The target was a HEPN domain-containing protein from Micrococcaceae, possibly one domain of a longer chain. Its site was a mostly helical surface, with exposed hydrophobic side chains bordered by charged and polar ones.

Target sequence: MTLKVFFNERNEIAALLERVIEPSLLNVYQTDLPKVMIVAAASSFEKEVLRHIEEFYKETTRHESAATFVMKKGLHRQYHQLFGWNDNNVNVFTNYFGPDCTKNFKQQLNILEWLEVSMRDFLQLGRQRNELVHGDFATHSLSLTPSEVQAKYESACRFVSCIPQIIRVGTIEALPLEEGSSSPASVAYPGAK

The starting design was a 63-residue minibinder with two helices: DDDDDDDDDDFFEKELALVREMVSRYEDLFARLIRRGVNEEVLRKFERFVEFMFPMLEDRERS

Backbone model:
């Protein structure tokens, strides 16, 4: 089951719980649901971001062992440090790849209005996950509905899909978002490899 | 001190605890549905929903 299928099935489960007339169970399910969705989305993004960095190292060093070293020694348990989750930008992340990366990404933000929205939705989901980590799951107050979390997840996916071009200091394509279709052409590397 | 690996391990431990609590709460919901005697199709769909969370827990436990 994919994360997208998981998100889409939530309403069917809510409807089933309503039919069995279990209001206390339905309330717990619905109250916890947006928190579960945030944790799931953030976990998915962590895997994807780290995979993009690993692929970048494999490509540029041409040695799998170099990428393995970076992933195991450099980035092990370091994902939450890659971003300033309370910021309105990703300068913490792009600065790790040098000032030209930051400069180029800021230029892309000025051109692509959707990119800023997608970046901010990504940061918000990560910030919400961090608040859950530092809080208490059961009592944490969350203002987002499950539908709002899903919409922000789908928006943030566009930003995450751009990371390969961001870290290569490349041009980000202004393509429409298409669900279930991650075209490799939209993240093409500079030059043939 | 900005070289403190213990802070990163502390964040990881809290995140692992969060994922454990999340899974446990939904497993409790599943157990309560079983005791209620709801039909098998409802139980099967809810079980699949809970099982989706197990890989997240396993990944954190191995990390």
């Amino acid at each position: 089951m994919t994360l997208k299928v998981f998100f889409n099935e939530r309403n069917e489960i809510a409807a089933l719980l309503e039919r069995v007339i279990e209001p206390s169970l339905l309330n717990v399910y619905q109250t916890d649901l947006p928190k579960v969705m945030i944790v799931a989305a953030a976990s998915s993004f962590e895997k994807e971001v780290l995979r993009h960095i690993e692929e970048f190292y494999k490509e540029t060093t041409r040695h799998e062992s170099a990428a393995t070293f970076v992933m195991k020694k450099g980035l092990h348990r370091q994902y939450h440090q890659l971003f300033g989750w309370n910021d309105n930008n990703v300068n913490v992340f792009t600065n790790y790849f040098g000032p030209d990366c930051t400069k180029n990404f800021k230029q892309q933000l000025n051109i692509l209005e959707w990119l800023e929205v997608s970046m901010r939705d990504f940061l918000q989901l990560g910030r919400q996950r961090n608040e859950l980590v530092h809080g208490d799951f059961a009592t944490h107050s969350l203002s987002l509905t499950p539908s709002e979390v899903q919409a922000k997840y789908e928006s943030a996916c566009r930003f995450v899909s751009c990371i390969p071009q961001i870290i290569r200091v490349g041009t980000i394509e202004a393509l429409p978002l298409e669900e279930g279709s991650s075209s490799p052409a939209s993240v093409a590397y500079p030059g043939a490899k | 001190d900005d070289d403190d690996d213990d802070d990163d391990d502390d964040f990881f431990e809290k995140e692992l605890a969060l994922v454990r609590e999340m899974v446990s709460r939904y497993e409790d919901l599943f157990a309560r549905l079983i005791r209620r005697g709801v039909n098998e199709e409802v139980l099967r769909k809810f079980e699949r929903f809970v099982e989706f969370m197990f890989p997240m827990l396993e990944d954190r436990e191995r990390s």

All structures and binding effects described here were computed, and none was measured. Each step was compared with the parent sequence, meaning the best design up to that point.

In step 1, D8S+E15S seemed to leave predicted binding about the same. Early in helix 1, binder Asp8 had hydrogen-bonded to target Gln78, His80 and Gln81, whereas serine reached only Gln78. Binder Ser15 gave up the salt bridge to target Arg129, but also removed a negative charge near target Glu46. That relief, and a new bridge from binder Glu13 to target Arg77, may have offset the losses. The parent sequence stayed.

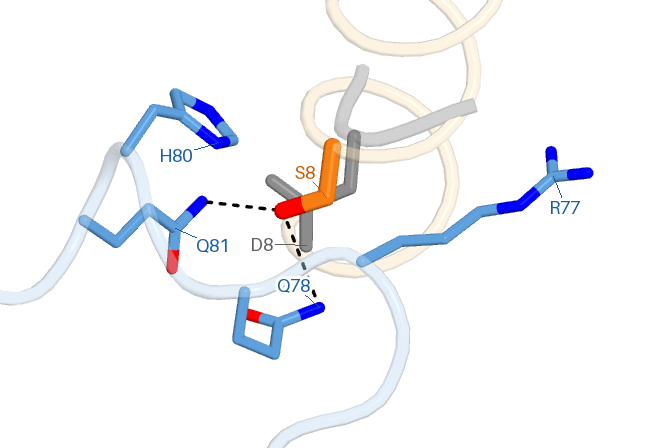
D8S beside target Arg77, Gln78, His80 and Gln81, with the old side chain gray, the new one orange and target residues blue. In every panel, a dashed line is a polar contact in that particular model; the discussion ignores those that don't recur across predictions.

For step 2, F49Y+S63L, the prediction was better binding. In helix 2, binder Tyr49 kept phenylalanine's packing against target Phe6, Ile13 and Tyr29 and added hydrogen bonds to the backbone of Phe6 and Arg10. At the binder's C-terminus, Leu63 retained a backbone hydrogen bond to target Arg77 and also rested against His76. Either replacement could have outweighed the backbone hydrogen bonds that binder Tyr26 lost. Both entered the parent sequence.

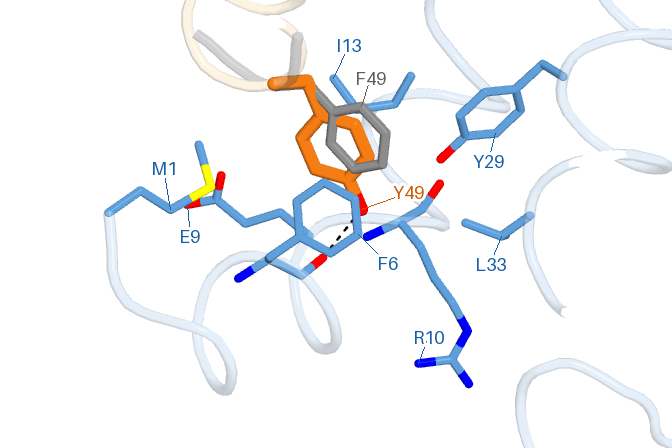
F49Y among target Met1, Phe6, Glu9, Arg10, Ile13, Tyr29 and Leu33.

Carrying D9M+L18D in step 3, the binder formed a much weaker predicted interaction. Binder Met9 could not replace aspartate's salt bridge to target Arg77. In helix 1, Leu18 had nestled against target Leu132, Val133 and Phe137, but aspartate touched only Phe137. Placing a carboxylate on this hydrophobic patch was probably costly, although the two effects were not separated. The pair was dropped.

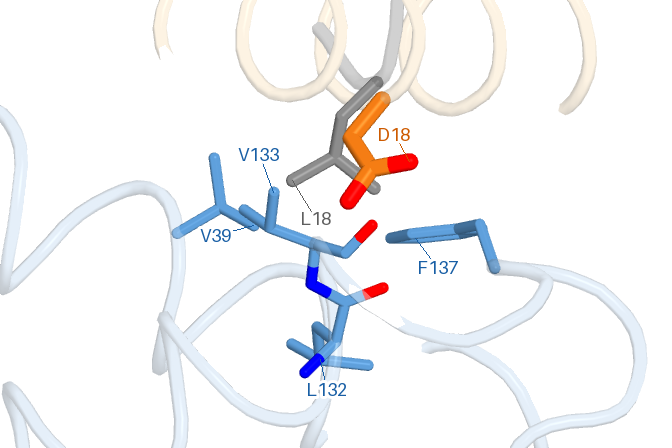
L18D near target Val39, Leu132, Val133 and Phe137.

With K14D+R32N made in step 4, the binder was expected to bind about equally well. Binder position 14 only grazed target Val133 with either charge, and Asn32 leaned on target Leu25 as arginine had. Neither helix 1 position appeared to need a positive charge. The parent sequence was kept.

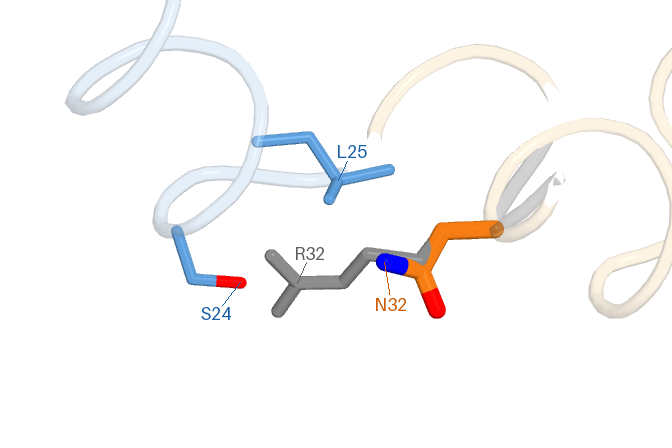
R32N beside target Ser24 and Leu25.

Put simply, R32K+R36Q in step 5 left the modelled grip much as before. Binder Lys32 preserved the contact with target Leu25. At the end of helix 1, Gln36 traded arginine's salt bridge with target Glu22 for packing against Ile21, suggesting that this bridge was replaceable. Neither replacement was retained.

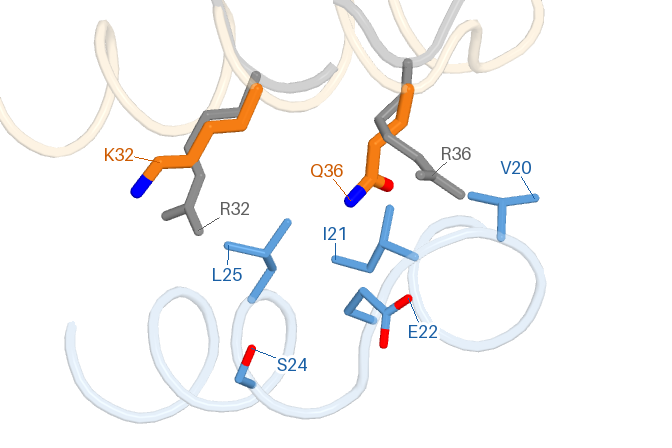
R36Q and R32K near target Val20, Ile21, Glu22, Ser24 and Leu25.

In step 6, F46H+D59N seemed to hurt predicted binding. In helix 2, binder Phe46 had lain against target Ile13, and Asp59 had paired with target Lys47. Neither the more polar histidine nor the uncharged asparagine held a steady contact. Either loss could have explained the decline, and the pair was discarded.

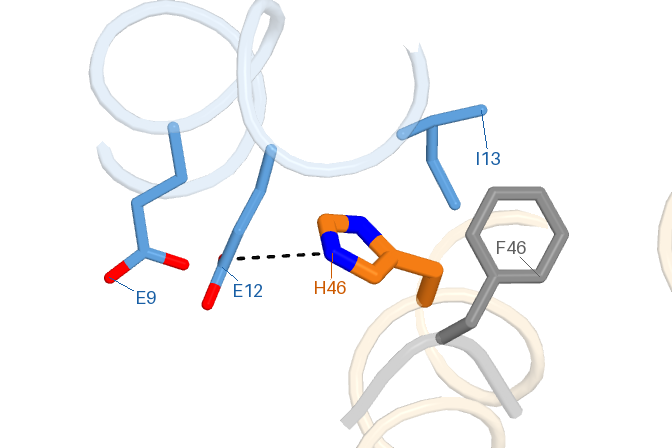
F46H near target Glu9, Glu12 and Ile13, with the old binder laid onto the new pose.

For step 7, E15F+E21F, the computed verdict was far worse. Binder Phe15 packed against target Val39, Arg129 and Val133 but could not form the Arg129 salt bridge. Binder Phe21 touched target Ala138 as well as Phe137, while neighboring binder Arg25 lost its packing with Phe137 and Asp32. Since serine at 15 had been tolerated in step 1, ring bulk seemed a likelier cause than the missing bridge alone. The parent sequence stood.

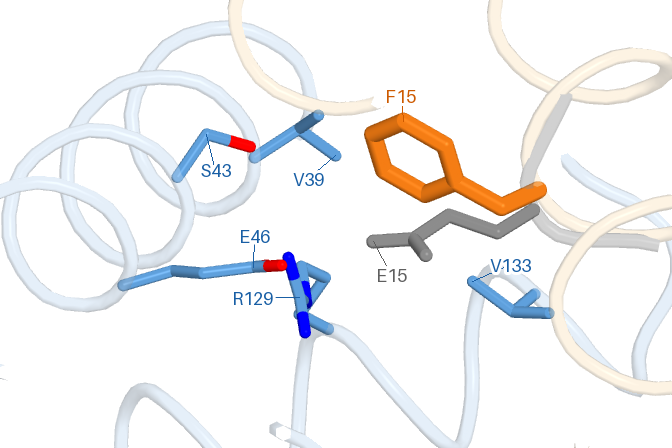
E15F among target Val39, Ser43, Glu46, Arg129 and Val133.

Carrying K14R+L63M in step 8, the binder roughly matched the parent sequence in predicted affinity. Binder Arg14 settled against target His134, which lysine had only brushed. Binder Met63 packed against target Arg77 instead of His76 and kept the backbone hydrogen bond, which needs no particular side chain. Neither was carried forward.

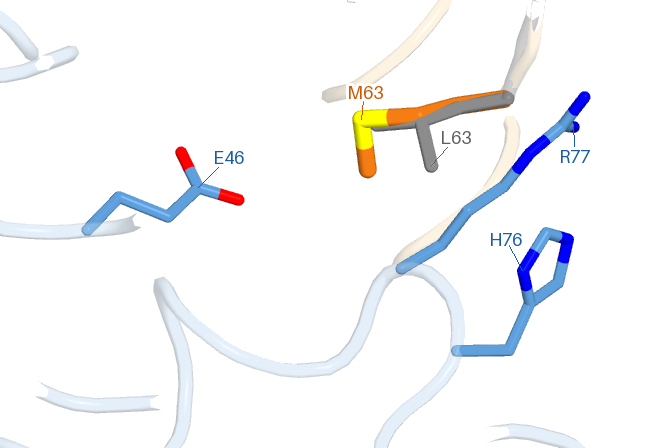
L63M near target Glu46, His76 and Arg77.

Once L33Y+D59Q was made in step 9, the binder was expected to bind far worse. Binder Tyr33, late in helix 1, met the same target residues as leucine (Leu17, Val20 and Leu25), but binder Val38 lost touch with Val20, perhaps through crowding. Binder Gln59 gave up the salt bridge to target Lys47, as asparagine had. Both replacements were dropped.

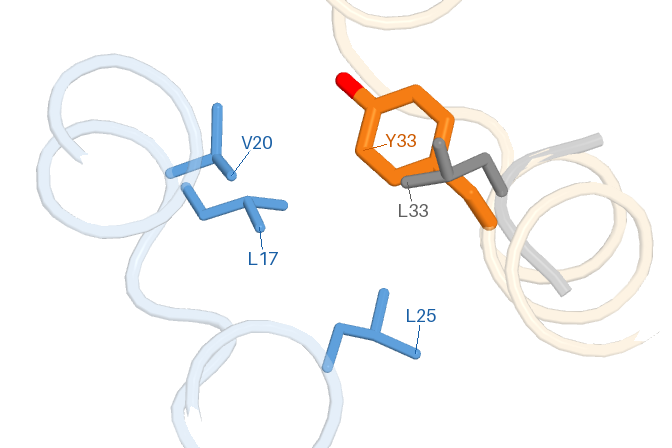
L33Y against target Leu17, Val20 and Leu25.

In short, V42L+M56L in step 10 made the binder hold on more tightly in the model. In helix 2, binder Val42 had touched target Leu16, and the longer leucine reached Leu17 too, plausibly filling that hydrophobic patch better. Binder Leu56 kept methionine's contact with target Ala40 but not with Ser43. Their separate contributions were unknown, and both joined the parent sequence.

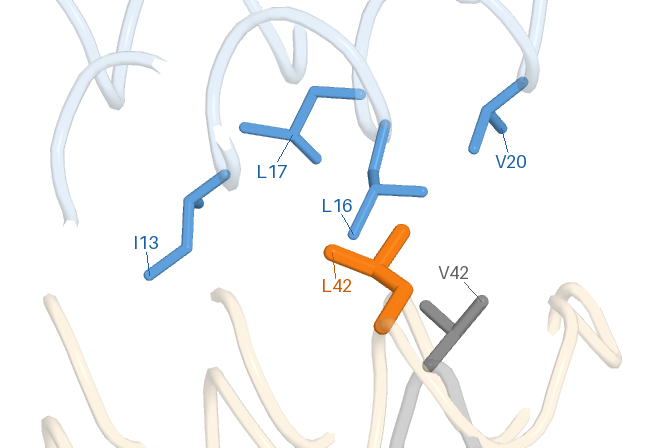
V42L beside target Ile13, Leu16, Leu17 and Val20.

In step 11, D7E+D28K seemed to do nothing to predicted binding. Binder position 7, in the N-terminal loop, and position 28, in helix 1, had no lasting target contact before or after, which probably explained why even a charge reversal passed unnoticed. The parent sequence was unchanged.

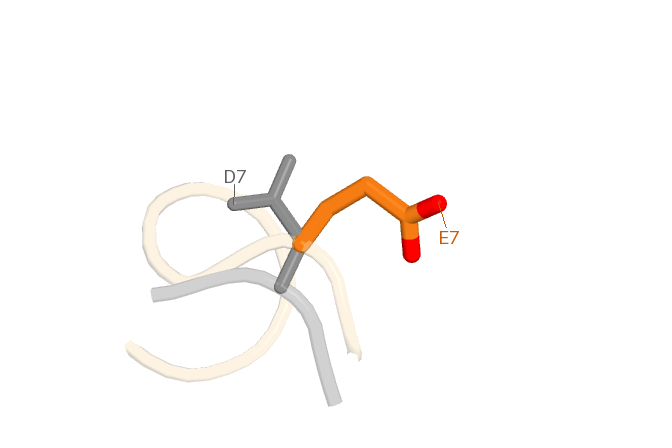
D7E, with no target residue close enough to be drawn.

For step 12, F52I+L56I, the prediction was worse binding. In helix 2, binder Phe52 had spanned target Met1, Thr2, Leu3, Phe6 and Ala40, while isoleucine reached only Leu3 and Phe6. Binder Ile56 kept target Ala40 and added Ser43. The missing ring was a plausible cause, though β-branched residues also suit helices less well. The pair was set aside.

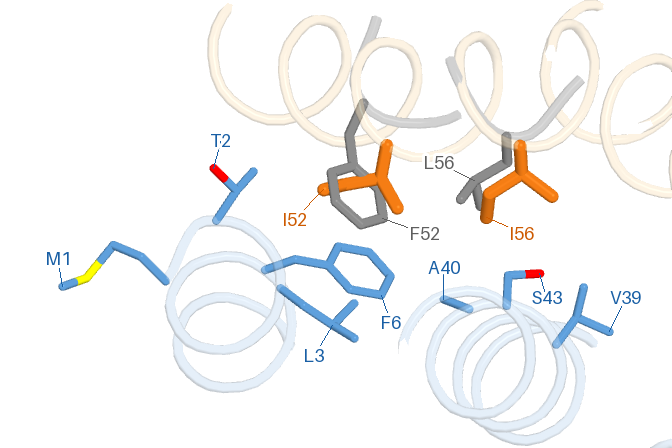
F52I and L56I near target Met1, Thr2, Leu3, Phe6, Val39, Ala40 and Ser43.

Carrying E15S+L33A in step 13, the binder formed a weaker modelled interaction than the parent sequence. Binder Ser15 again lacked the bridge to target Arg129. Binder Ala33 lost leucine's contact with target Leu17 and only skimmed Leu25. Step 1 had tolerated E15S, so suspicion fell on the shortened side chain at 33, although the backgrounds differed. Neither was kept.

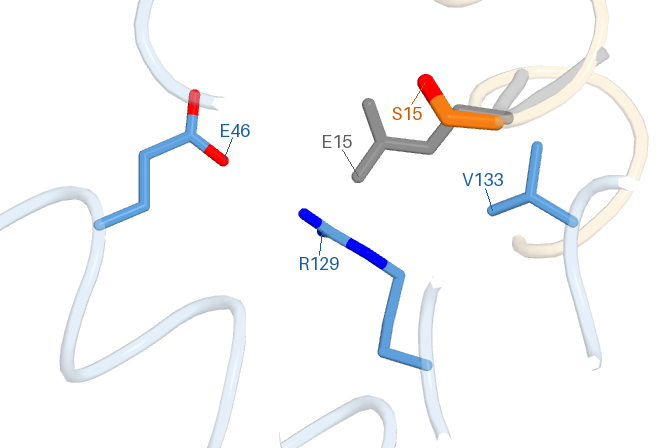
E15S near target Glu46, Arg129 and Val133.

With L33A+Y49I made in step 14, much worse binding was expected. Binder Ala33 again fell short of target Leu17. Binder Ile49 still touched target Phe6 and Ile13, but lost Met1, Tyr29 and both backbone hydrogen bonds. The steeper decline than in step 13 suggested that tyrosine's ring, hydroxyl or both mattered. The parent sequence remained.

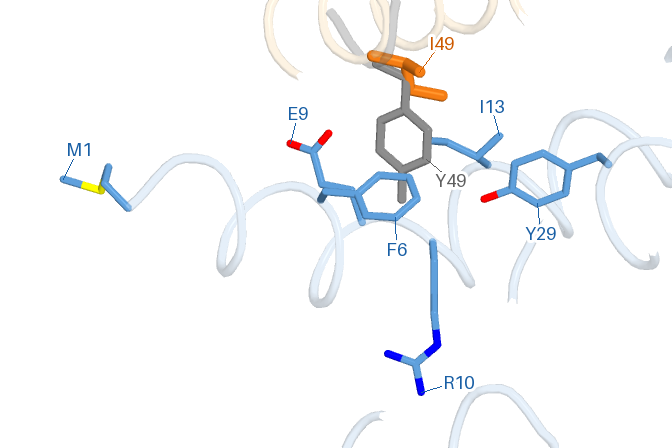
Y49I among target Met1, Phe6, Glu9, Arg10, Ile13 and Tyr29.

Put simply, L33Y+F52Y in step 15 made the predicted hold far looser. Binder Tyr33 lost target Leu17 and hardly reached Leu25, while binder Val38 again parted from target Val20. Binder Tyr52 kept all of phenylalanine's partners, so the contacts pointed toward position 33, although a cost from the added hydroxyl at 52 could not be excluded. The pair was not adopted.

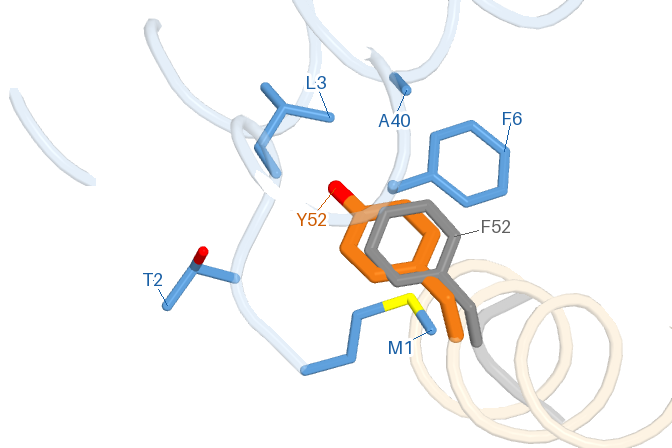
F52Y against target Met1, Thr2, Leu3, Phe6 and Ala40.

The best design overall came from step 10 and carried V42L+F49Y+M56L+S63L. It had a confidently modelled interface and was predicted to bind better than the starting design.

Final sequence: DDDDDDDDDDFFEKELALVREMVSRYEDLFARLIRRGVNEELLRKFERYVEFMFPLLEDRERL

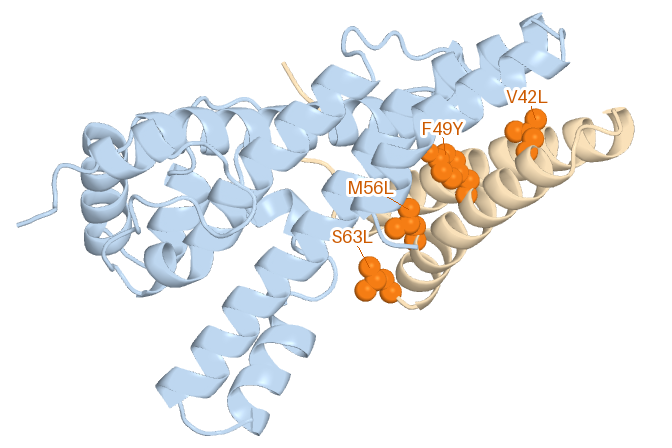
The whole final complex, with the target pale blue, the binder pale orange and side chains that differ from the start as orange spheres.

Because all replacements came in pairs, preferences at single positions remained inferences. The predictions favored well-fitted hydrophobic side chains along both binder helices: Leu18 against target Leu132, Val133 and Phe137; Leu33 and Leu42 against target Leu17; Phe46 against target Ile13; and Leu56 against target Ala40. Near the target's N-terminus they favored binder Phe52 for broad packing and Tyr49 for packing combined with backbone hydrogen bonds. Binder Phe11, Met22 and Leu29 also packed extensively but were never varied.

Around that core, the predictions favored keeping binder Asp9 and Asp59 opposite target Arg77 and Lys47, while binder positions 7, 8, 14, 28, 32, 36 and 63 tolerated the alternatives tried. They disfavored designs with a charge at 18, histidine at 46, alanine or tyrosine at 33, isoleucine in place of the rings at 49 or 52, or phenylalanines at both 15 and 21.